# Fitting a minibinder to a DUF416 family protein

The surface covered by this binder is built from helices and neighbouring loops, and it mixes aromatic and aliphatic side chains with polar and charged ones. It belongs to a DUF416 family protein from Bacteroidota, and the sequence used may represent just one domain.

Target sequence: MIVNKEVILSLGLLSEKDKSFFGLFCVKRISGLYELFDHLIELEKLEFPNKNYELISGIIKYLEESLLSNIDIQRSTIEGFTDELNSIPFDDLYGSCDEFMLAANVLSSIENLLNFHAKKGEKYIVKCIDLLINTINTIVSQHLFNIDDGISYEEKEHVLAKHYAREIEIELTFIEMLRKNASGNELMAFINDHLIFISQYENSFPNPNL

The binder is a helical miniprotein of 71 residues.

Starting binder sequence: HNEKLEFLIKLLFEVAAEFIKENPEVTEPTDEQEAYVIDKTKARALAHGVIVNQSEQFALEYVLRRIVPNK

The two are predicted to dock like this:
Amino acid sequence: MIVNKEVILSLGLLSEKDKSFFGLFCVKRISGLYELFDHLIELEKLEFPNKNYELISGIIKYLEESLLSNIDIQRSTIEGFTDELNSIPFDDLYGSCDEFMLAANVLSSIENLLNFHAKKGEKYIVKCIDLLINTINTIVSQHLFNIDDGISYEEKEHVLAKHYAREIEIELTFIEMLRKNASGNELMAFINDHLIFISQYENSFPNPNL
Amino acid sequence: HNEKLEFLIKLLFEVAAEFIKENPEVTEPTDEQEAYVIDKTKARALAHGVIVNQSEQFALEYVLRRIVPNK
């Protein structure tokens, strides 16, 4: 699954602020998958509160408040957040679980959003989209291809294609809301209605009435 | 318990160690340098009969940024 051409073209027409808001839309929708990962790490390794998710939530909140209030995003704050993210320890136990791929996508996505603010470049927002699409593909594929259920490969690919098509519709709808100057409340409500979590895909075969 | 991902991360450490040895002056790898390390890891995995999918590649990209000096 790859970033859709119409989404890329439509993104390119957005202001810098609205490109950042689209990046926030991507990051916030998957951010809960990092919280899930932190809950799944064995407790003898995590005897203390999950400060990494608090950091992620704090970064998202800062960007959200700045975008909604038209407050200039401070480079020193962005650099500080990047330094904190780079200080998150890597543990070999993380690589031993499937949830690490989802958590790594959350961290990579927020790093790219911060890089958009630090270095500029549409490529950082495109990477946020790429990570989002991959997150959906990872979740759906884990349910479709890890069991012998007698369902053909072609039928499973069709289910993937339906999820991809739905995601593209969501992305284009948010871009259109940005273009039409939807209120901050409308933008945030839309994001909150399209949060991504694993239980959303536990039955990866929606009705085939496409 | 993702044994494939664990194996791929170990291969990445090997390739990254070779990169650091060959390029000790690099303090923040370029996009090209990161892609080189990832591509070499994928080629080495393929030599073991292991194909790296996109989700695994993105995870390896994250790990690479954590083990090679950056910024």
């Amino acid at each position: 699954m790859i970033v859709n051409k119409e989404v890329i073209l439509s993104l390119g027409l957005l202001s810098e602020k609205d490109k950042s808001f689209f990046g926030l839309f991507c990051v916030k929708r998957i951010s809960g998958l990092y919280e899930l990962f932190d809950h799944l790490i064995e407790l003898e390794k995590l005897e203390f509160p999950n400060k990494n998710y608090e950091l992620i939530s704090g970064i998202i909140k800062y960007l959200e408040e700045s975008l909604l209030s038209n407050i200039d995003i401070q480079r020193s704050t962005i650099e500080g957040f990047t330094d904190e993210l780079n200080s998150i320890p890597f543990d070999d136990l993380y690589g031993s679980c499937d949830e690490f791929m989802l958590a790594a996508n959350v961290l990579s996505s927020i790093e790219n959003l911060l890089n958009f603010h630090a270095k500029k470049g549409e490529k950082y927002i495109v990477k946020c989209i790429d990570l989002l699409i991959n997150t959906i593909n990872t979740i759906v594929s884990q349910h479709l291809f890890n069991i012998d259920d007698g369902i053909s490969y072609e039928e499973k690919e069709h289910v993937l294609a339906k999820h991809y098509a739905r995601e593209i519709e969501i992305e284009l709808t948010f871009i259109e809301m940005l273009r039409k100057n939807a209120s901050g409340n409308e933008l945030m409500a839309f994001i909150n209605d399209h949060l991504i979590f694993i239980s959303q895909y536990e039955n990866s075969f929606p009705n085939p009435n496409l | 318990h993702n044994e494939k991902l664990e194996f791929l991360i170990k291969l990445l450490f090997e390739v990254a160690a070779e990169f650091i040895k060959e390029n000790p002056e690099v303090t923040e790898p370029t996009d090209e340098q990161e892609a080189y390390v990832i591509d070499k890891t994928k080629a080495r995995a393929l030599a073991h009969g292991v194909i790296v999918n996109q989700s695994e590649q993105f995870a390896l990209e994250y790990v690479l940024r954590r083990i090679v000096p950056n910024k």

All structures and binding effects here are model predictions, and experiments might show something different.

At the outset, the binder's third helix supplies most of the interface. Its Tyr62 and Val63 lie against the target's Phe100, with polar contacts on either side, while the binder's first helix rests on the target's Phe90. Each variant is made from the running best and compared with it.

## The third helix and its neighbours

The first variant changes the binder's Phe58 to Pro and Val68 to Ile, and its predicted affinity is higher. Phe58 lay across the target's Asp130, Leu131 and Asn134, whereas proline reaches only Asn134. Position 68 has no lasting contact with either side chain. Elsewhere, the binder's Ile9 gains contact with the target's Gly95, but its Gln54 and Ser55 lose their hydrogen bonds to Asn134. These contacts do not explain the gain, particularly as proline usually strains a helix, and neither change can be credited alone. Both are carried forward.

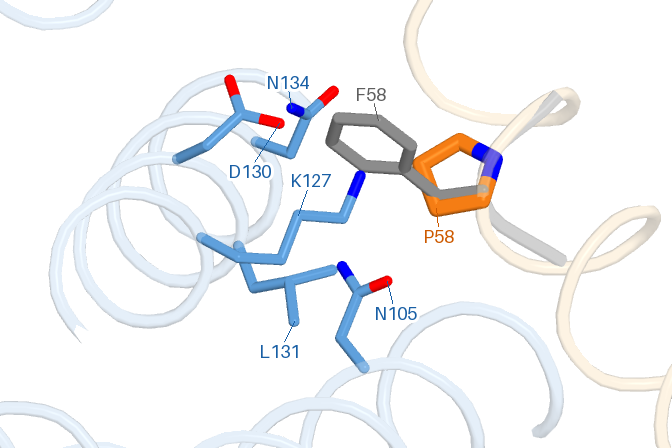
Phe58 to Pro near the target's Asp130, Leu131 and Asn134, with the old side chain in gray, the new one in orange and target residues in blue. In every panel, a dashed line is a polar contact in that particular model; some don't hold up in repeat predictions, and the text doesn't count them.

Changing the binder's Leu5 to Tyr together with Glu56 to Phe is expected to reduce affinity greatly. Leu5, in the first helix, sat against the target's Gly95 and Met101, and Glu56, in the third, only grazed Met101. The model cannot place this variant reliably, so its new contacts are unknown. Two aromatic rings may crowd the space around Met101, although either change could be responsible. Both are dropped.

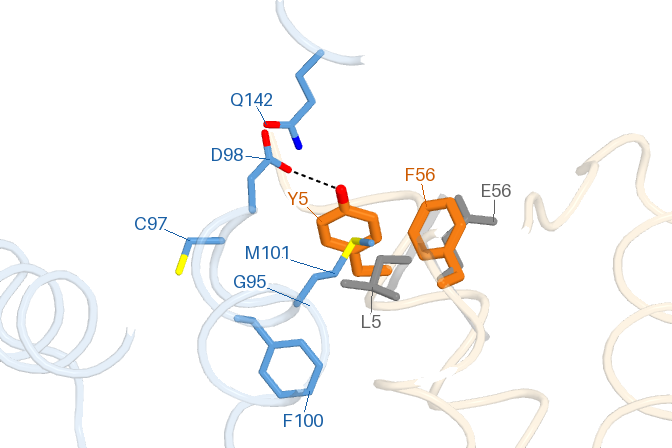
Leu5 to Tyr and Glu56 to Phe, with target residues including Gly95, Phe100 and Met101.

With Pro58 to Val and Tyr62 to His, the binder comes out far behind in the prediction. Again no dependable binding arrangement emerges. The binder's Tyr62 covered a hydrophobic patch formed by the target's Phe100, Ala104 and Leu107, and the smaller, more polar histidine may cover it poorly. Valine also replaces the proline that touched Asn134, so the loss cannot be assigned to one position. The running best stands.

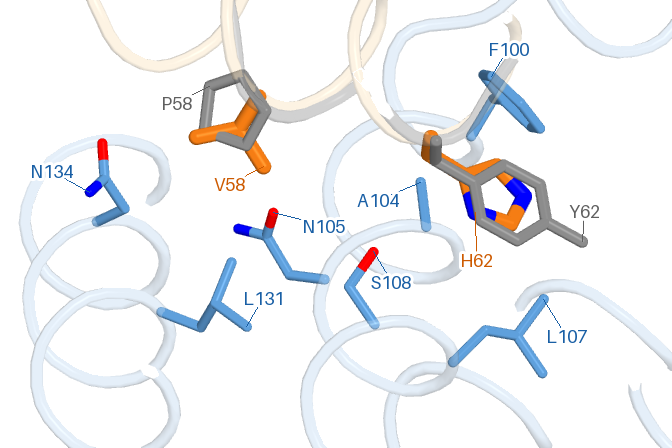
Tyr62 to His and Pro58 to Val, laid onto the earlier design's pose beside the target's Phe100, Ala104, Leu107 and Asn134.

The single change of the binder's Glu56 to Asp makes it much less likely to bind, by the model. The charge is preserved and the side chain is just one carbon shorter, yet the position of the binder becomes uncertain. Glutamate's faint contact with the target's Met101 does not account for so large an effect. Aspartate is less favorable in helices, which might contribute. Glu56 stays.

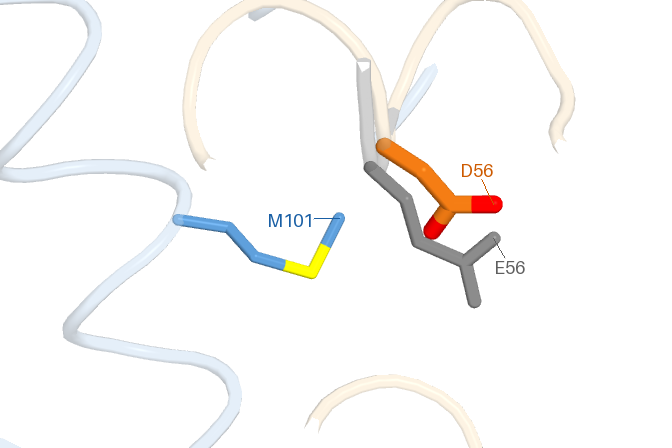
Glu56 to Asp next to the target's Met101.

When the binder's Tyr62 changes to Phe, predicted affinity is lower. The ring still meets the target's Phe100, Ala104 and Leu107, but the binder's Asn2 loses contact with Cys97 and its Ile9 with Gly95. No hydrogen bond was evident for the tyrosine hydroxyl, so its value is not obvious. It may help set how the binder sits, given that distant contacts shift when it is removed. Tyrosine is retained.

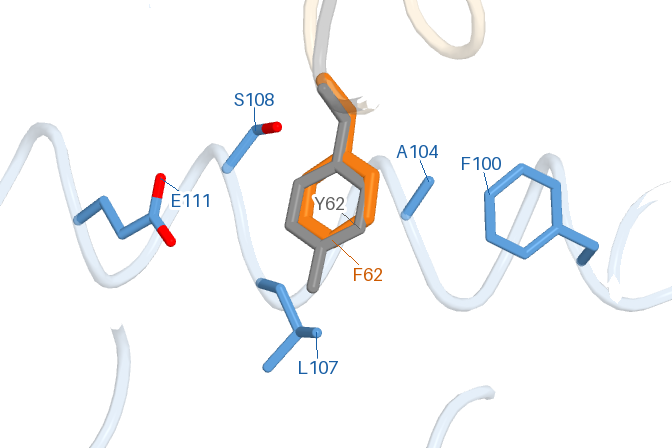
Tyr62 to Phe among the target's Phe100, Ala104, Leu107, Ser108 and Glu111.

## The first helix and the target's loops

Pairing Leu5 to Lys with Ser55 to Ala in the binder is expected to reduce affinity sharply. The prediction settles on no trustworthy complex. Lysine puts a charge where leucine met the target's Gly95 and Met101, and alanine lacks the hydroxyl with which Ser55, in the third helix, hydrogen-bonded to the target's Thr138. Either could be costly, and neither is kept.

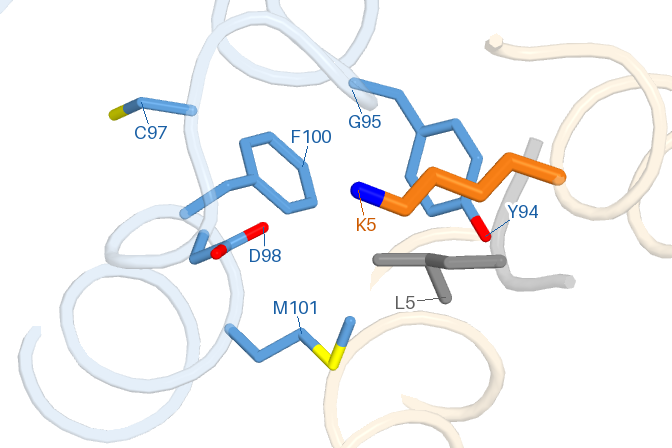
Leu5 to Lys near the target's Gly95, Cys97, Asp98 and Met101.

A variant with Phe13 to His and Lys71 to Gln leaves predicted affinity about the same. The binder's Phe13 rested on the target's Phe90, which histidine only brushes. Position 71, at the binder's tail, forms no persistent contact before or after. The binder's Gln54 picks up a hydrogen bond to the target's Asn134 that involves the backbone. Close packing at position 13 may therefore be dispensable, unless other effects offset its loss. The running best is unchanged.

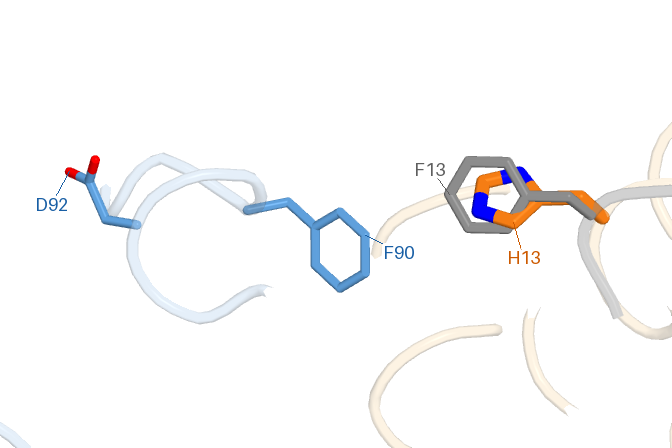
Phe13 to His beside the target's Phe90 and Asp92.

## Polar contacts along the third helix

Changing the binder's Pro58 to Tyr is expected to enhance affinity. Where proline touched only the target's Asn134, tyrosine lies across Asp130, Leu131 and Asn134 and hydrogen-bonds to Asp130. The binder's Gln54 and Ser55 also recover their hydrogen bonds to Asn134. Tyrosine thus restores the coverage of the original phenylalanine and adds a donor for the target's carboxylate, a combination that plausibly suits this partly polar surface. Tyr58 joins the running best.

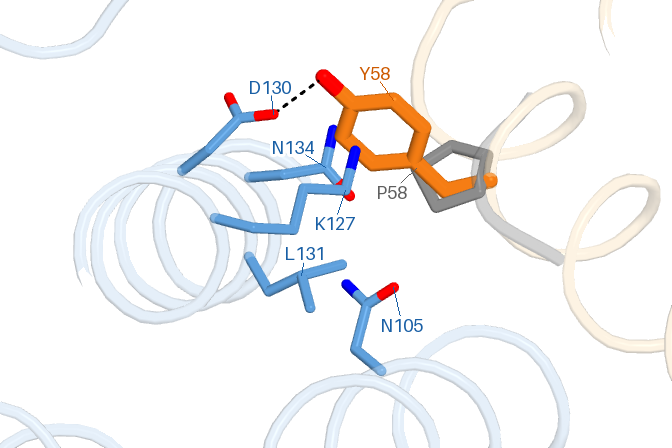
Pro58 to Tyr against the target's Asp130, Leu131 and Asn134.

For Glu56 to Ile combined with Arg66 to Glu, predicted affinity is far lower. In the running best, the binder's Arg66 lies on the target's Phe90 and forms a salt bridge with Glu111. The variant has no reliable modelled placement, but reversing the charge would be expected to repel Glu111. Position 56 has already proved sensitive despite its marginal contact with Met101, so Arg66 to Glu cannot take all the blame. Both changes are discarded.

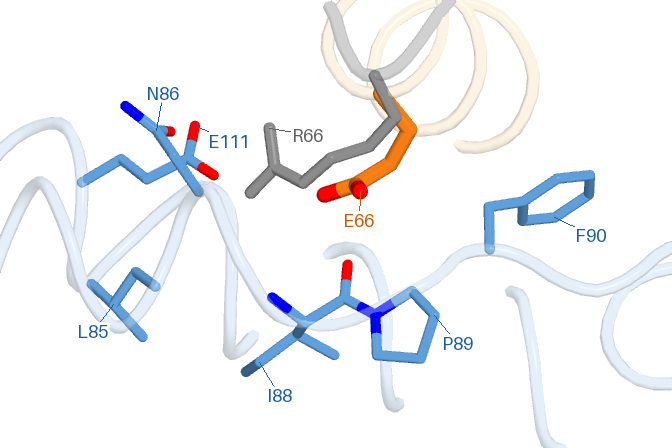
Arg66 to Glu, laid onto the earlier design's pose near the target's Asn86, Ile88, Phe90 and Glu111.

With Pro69 to Ala, the binder comes out ahead in the prediction. Proline, at the end of the third helix, had no sustained contact with the target, and alanine makes only a glancing one with the target's Asn86. That seems too little to explain the gain. Alanine has the backbone NH that proline lacks, so it may let the helix finish more regularly just beyond the binder's Arg66. Ala69 is carried forward.

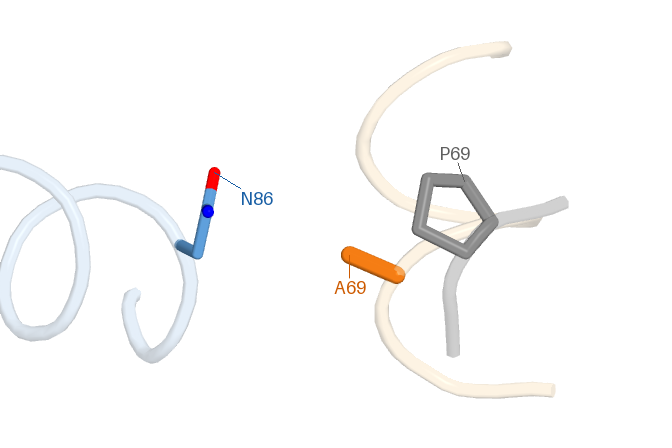
Pro69 to Ala near the target's Asn86.

The change of the binder's Ser55 to Met makes binding much less likely, by the model. Serine hydrogen-bonded to the target's Asn134 and Thr138. Methionine still touches Thr138 but forms neither bond, and the binder's Gln54 also loses its bond to Asn134. Contacts gained between the binder's Leu5 and the target's Met101, and between Arg66 and Glu111, do not compensate. The site appears to need a small hydroxyl side chain, which also fits the earlier result that included alanine here. Ser55 stays.

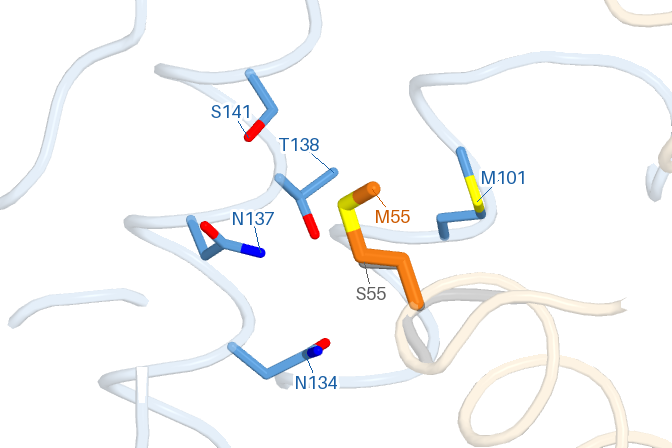
Ser55 to Met, with target residues including Asn134 and Thr138.

Shortening the binder's Arg65 to Ala is expected to cause a large drop in affinity. Arginine gave a hydrogen bond to the target's Ser108 and a salt bridge to Glu111, and alanine reaches neither. The binder's Glu61 gains a salt bridge with the target's Lys127, while Gln54 loses its bond to Asn134. Because the change is made alone, it is good evidence that the long, positive side chain matters in the model. Arg65 is retained.

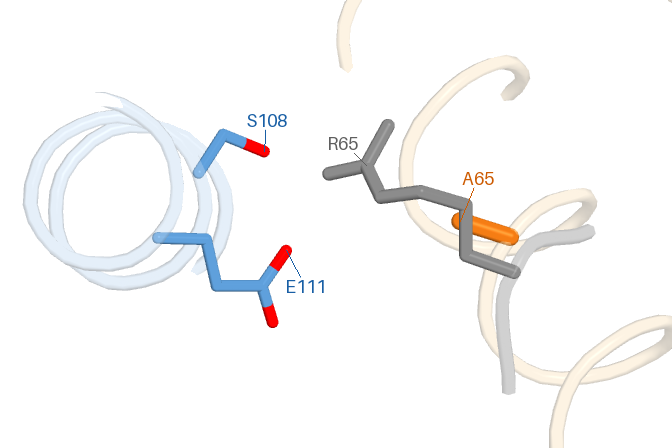
Arg65 to Ala opposite the target's Ser108 and Glu111.

A binder carrying Tyr58 to Asn and Arg66 to Lys falls far behind in the prediction. Asn58 touches the target's Leu131 and hydrogen-bonds to Asn134, but gives up Asp130, and the binder's Gln54 loses its bond to Asn134. Arg66, which at this stage hydrogen-bonds to the target's Asn86 and lies against Asn86 and Phe90, gives way to a lysine that keeps the Phe90 contact and bonds to the backbone of Leu85, Asn86 and Ile88. The loss of the ring at 58 is a plausible cause, but the effects are not separated. Neither change is adopted.

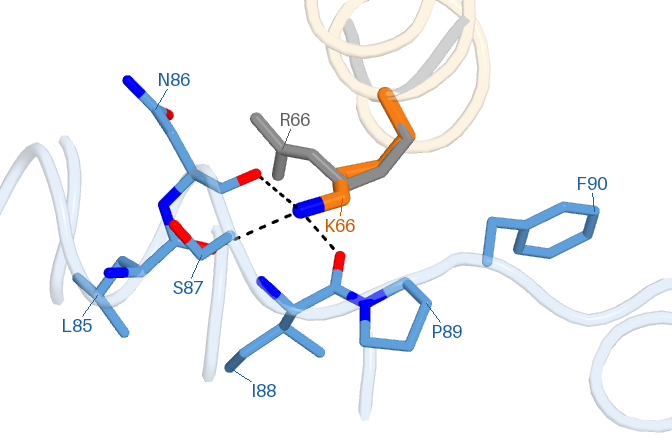
Arg66 to Lys beside the target's Leu85, Asn86, Ile88 and Phe90.

## The target's surface from Lys119 to Asn134

With the binder's Pro29 changed to Leu and Asp31 to Trp, predicted affinity is higher. Asp31, in the second helix, formed a salt bridge with the target's Lys123 in the starting design but has no stable contact in the running best. Tryptophan settles against Lys123 and Tyr124, whose hydrocarbon chain and ring are natural partners for an indole. Loop position 29 stays clear of the target with either residue. Salt bridges also appear between the binder's Glu28 and the target's Lys119, and between Arg66 and Glu111. The new packing may explain the gain, though Leu29 could help by reshaping the loop. Both changes are kept.

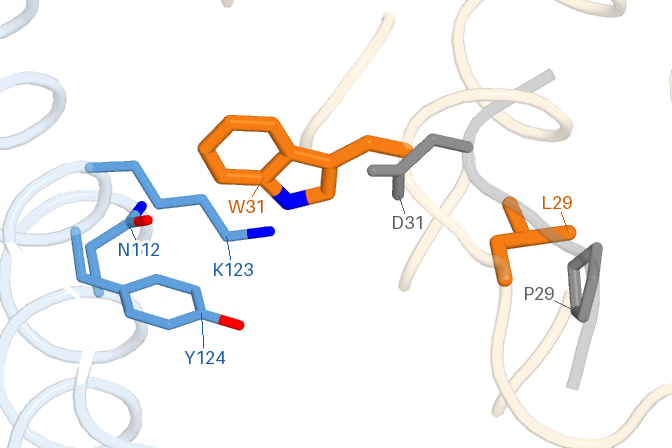
Asp31 to Trp and Pro29 to Leu, with the target's Asn112, Lys123 and Tyr124.

Changing the binder's Tyr58 to Gln makes it less likely to bind, by the model. Glutamine hydrogen-bonds to the target's Asp130 and Asn134 and touches Leu131 and Asn134, but lacks tyrosine's packing against Asp130. The binder's Gln54 loses its bond to Asn134, and Arg66 exchanges its salt bridge with Glu111 for a hydrogen bond to the backbone of Ile88. A bond to Asp130 apparently does not suffice, suggesting that tyrosine benefits from having both ring and hydroxyl. Tyr58 remains.

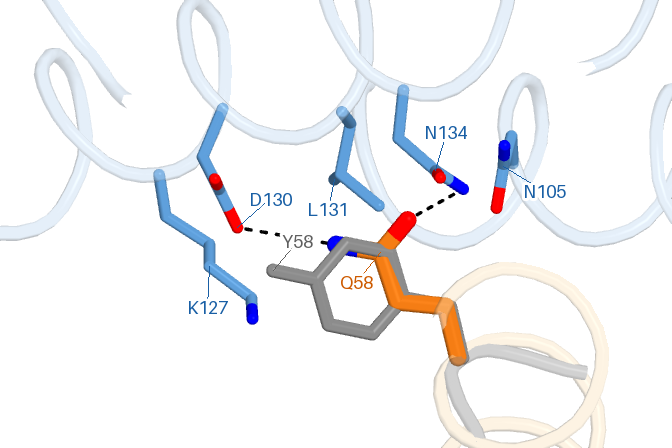
Tyr58 to Gln near the target's Asp130, Leu131 and Asn134.

## What the target wants from a binder

The best design overall is the variant that introduced Leu29 and Trp31, and it also carries Tyr58, Ile68 and Ala69. Its predicted affinity is far higher than that of the starting binder, and its interface is modelled with confidence.

Final binder sequence: HNEKLEFLIKLLFEVAAEFIKENPEVTELTWEQEAYVIDKTKARALAHGVIVNQSEQYALEYVLRRIIANK

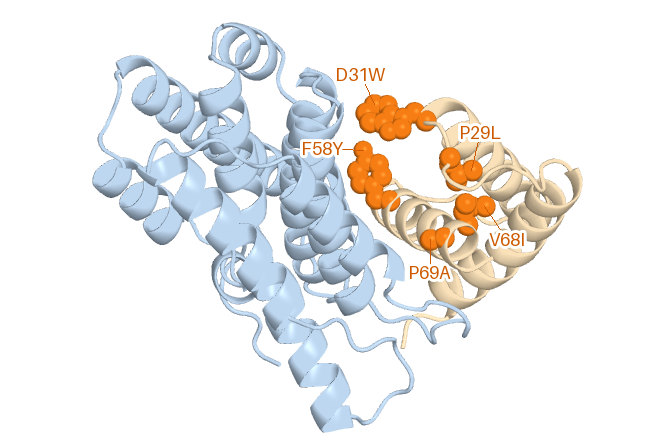
The final complex, with the target in pale blue, the binder in pale orange and side chains that differ from the start as orange spheres.

The predictions favor a third helix with a hydrophobic center and well-placed polar groups on each side. At the center, the binder's Tyr62, preferred over phenylalanine, covers the target's Phe100, Ala104 and Leu107, with Ala59 and Val63 extending the packing to Met101 and Phe90. On one side, the target's Asp130, Asn134 and Thr138 are best served by a hydroxyl-bearing ring at binder position 58 and a small hydroxyl at 55. On the other, the target's Ser108 and Glu111 call for arginine at 65. Arg66 also fits, reaching Glu111 and the backbone around Asn86, although it was never changed alone.

At the margins, the predictions favor alanine over proline at binder position 69. They also favor Trp31, which lies against the target's Lys123 and Tyr124, as a pair with Leu29. The binder's His1 and Asn2 hold the target's stretch from Ser96 to Asp98, but these positions were not varied.

The clearest changes to avoid, by the model, are methionine at binder position 55, alanine at 65 and aspartate at 56, followed by phenylalanine at 62 and glutamine at 58. Replacing Leu5 or Arg66 looks risky, on evidence from paired changes only. Glu56 is best left in place despite its faint contact, since every variant that altered it is predicted to bind far more weakly.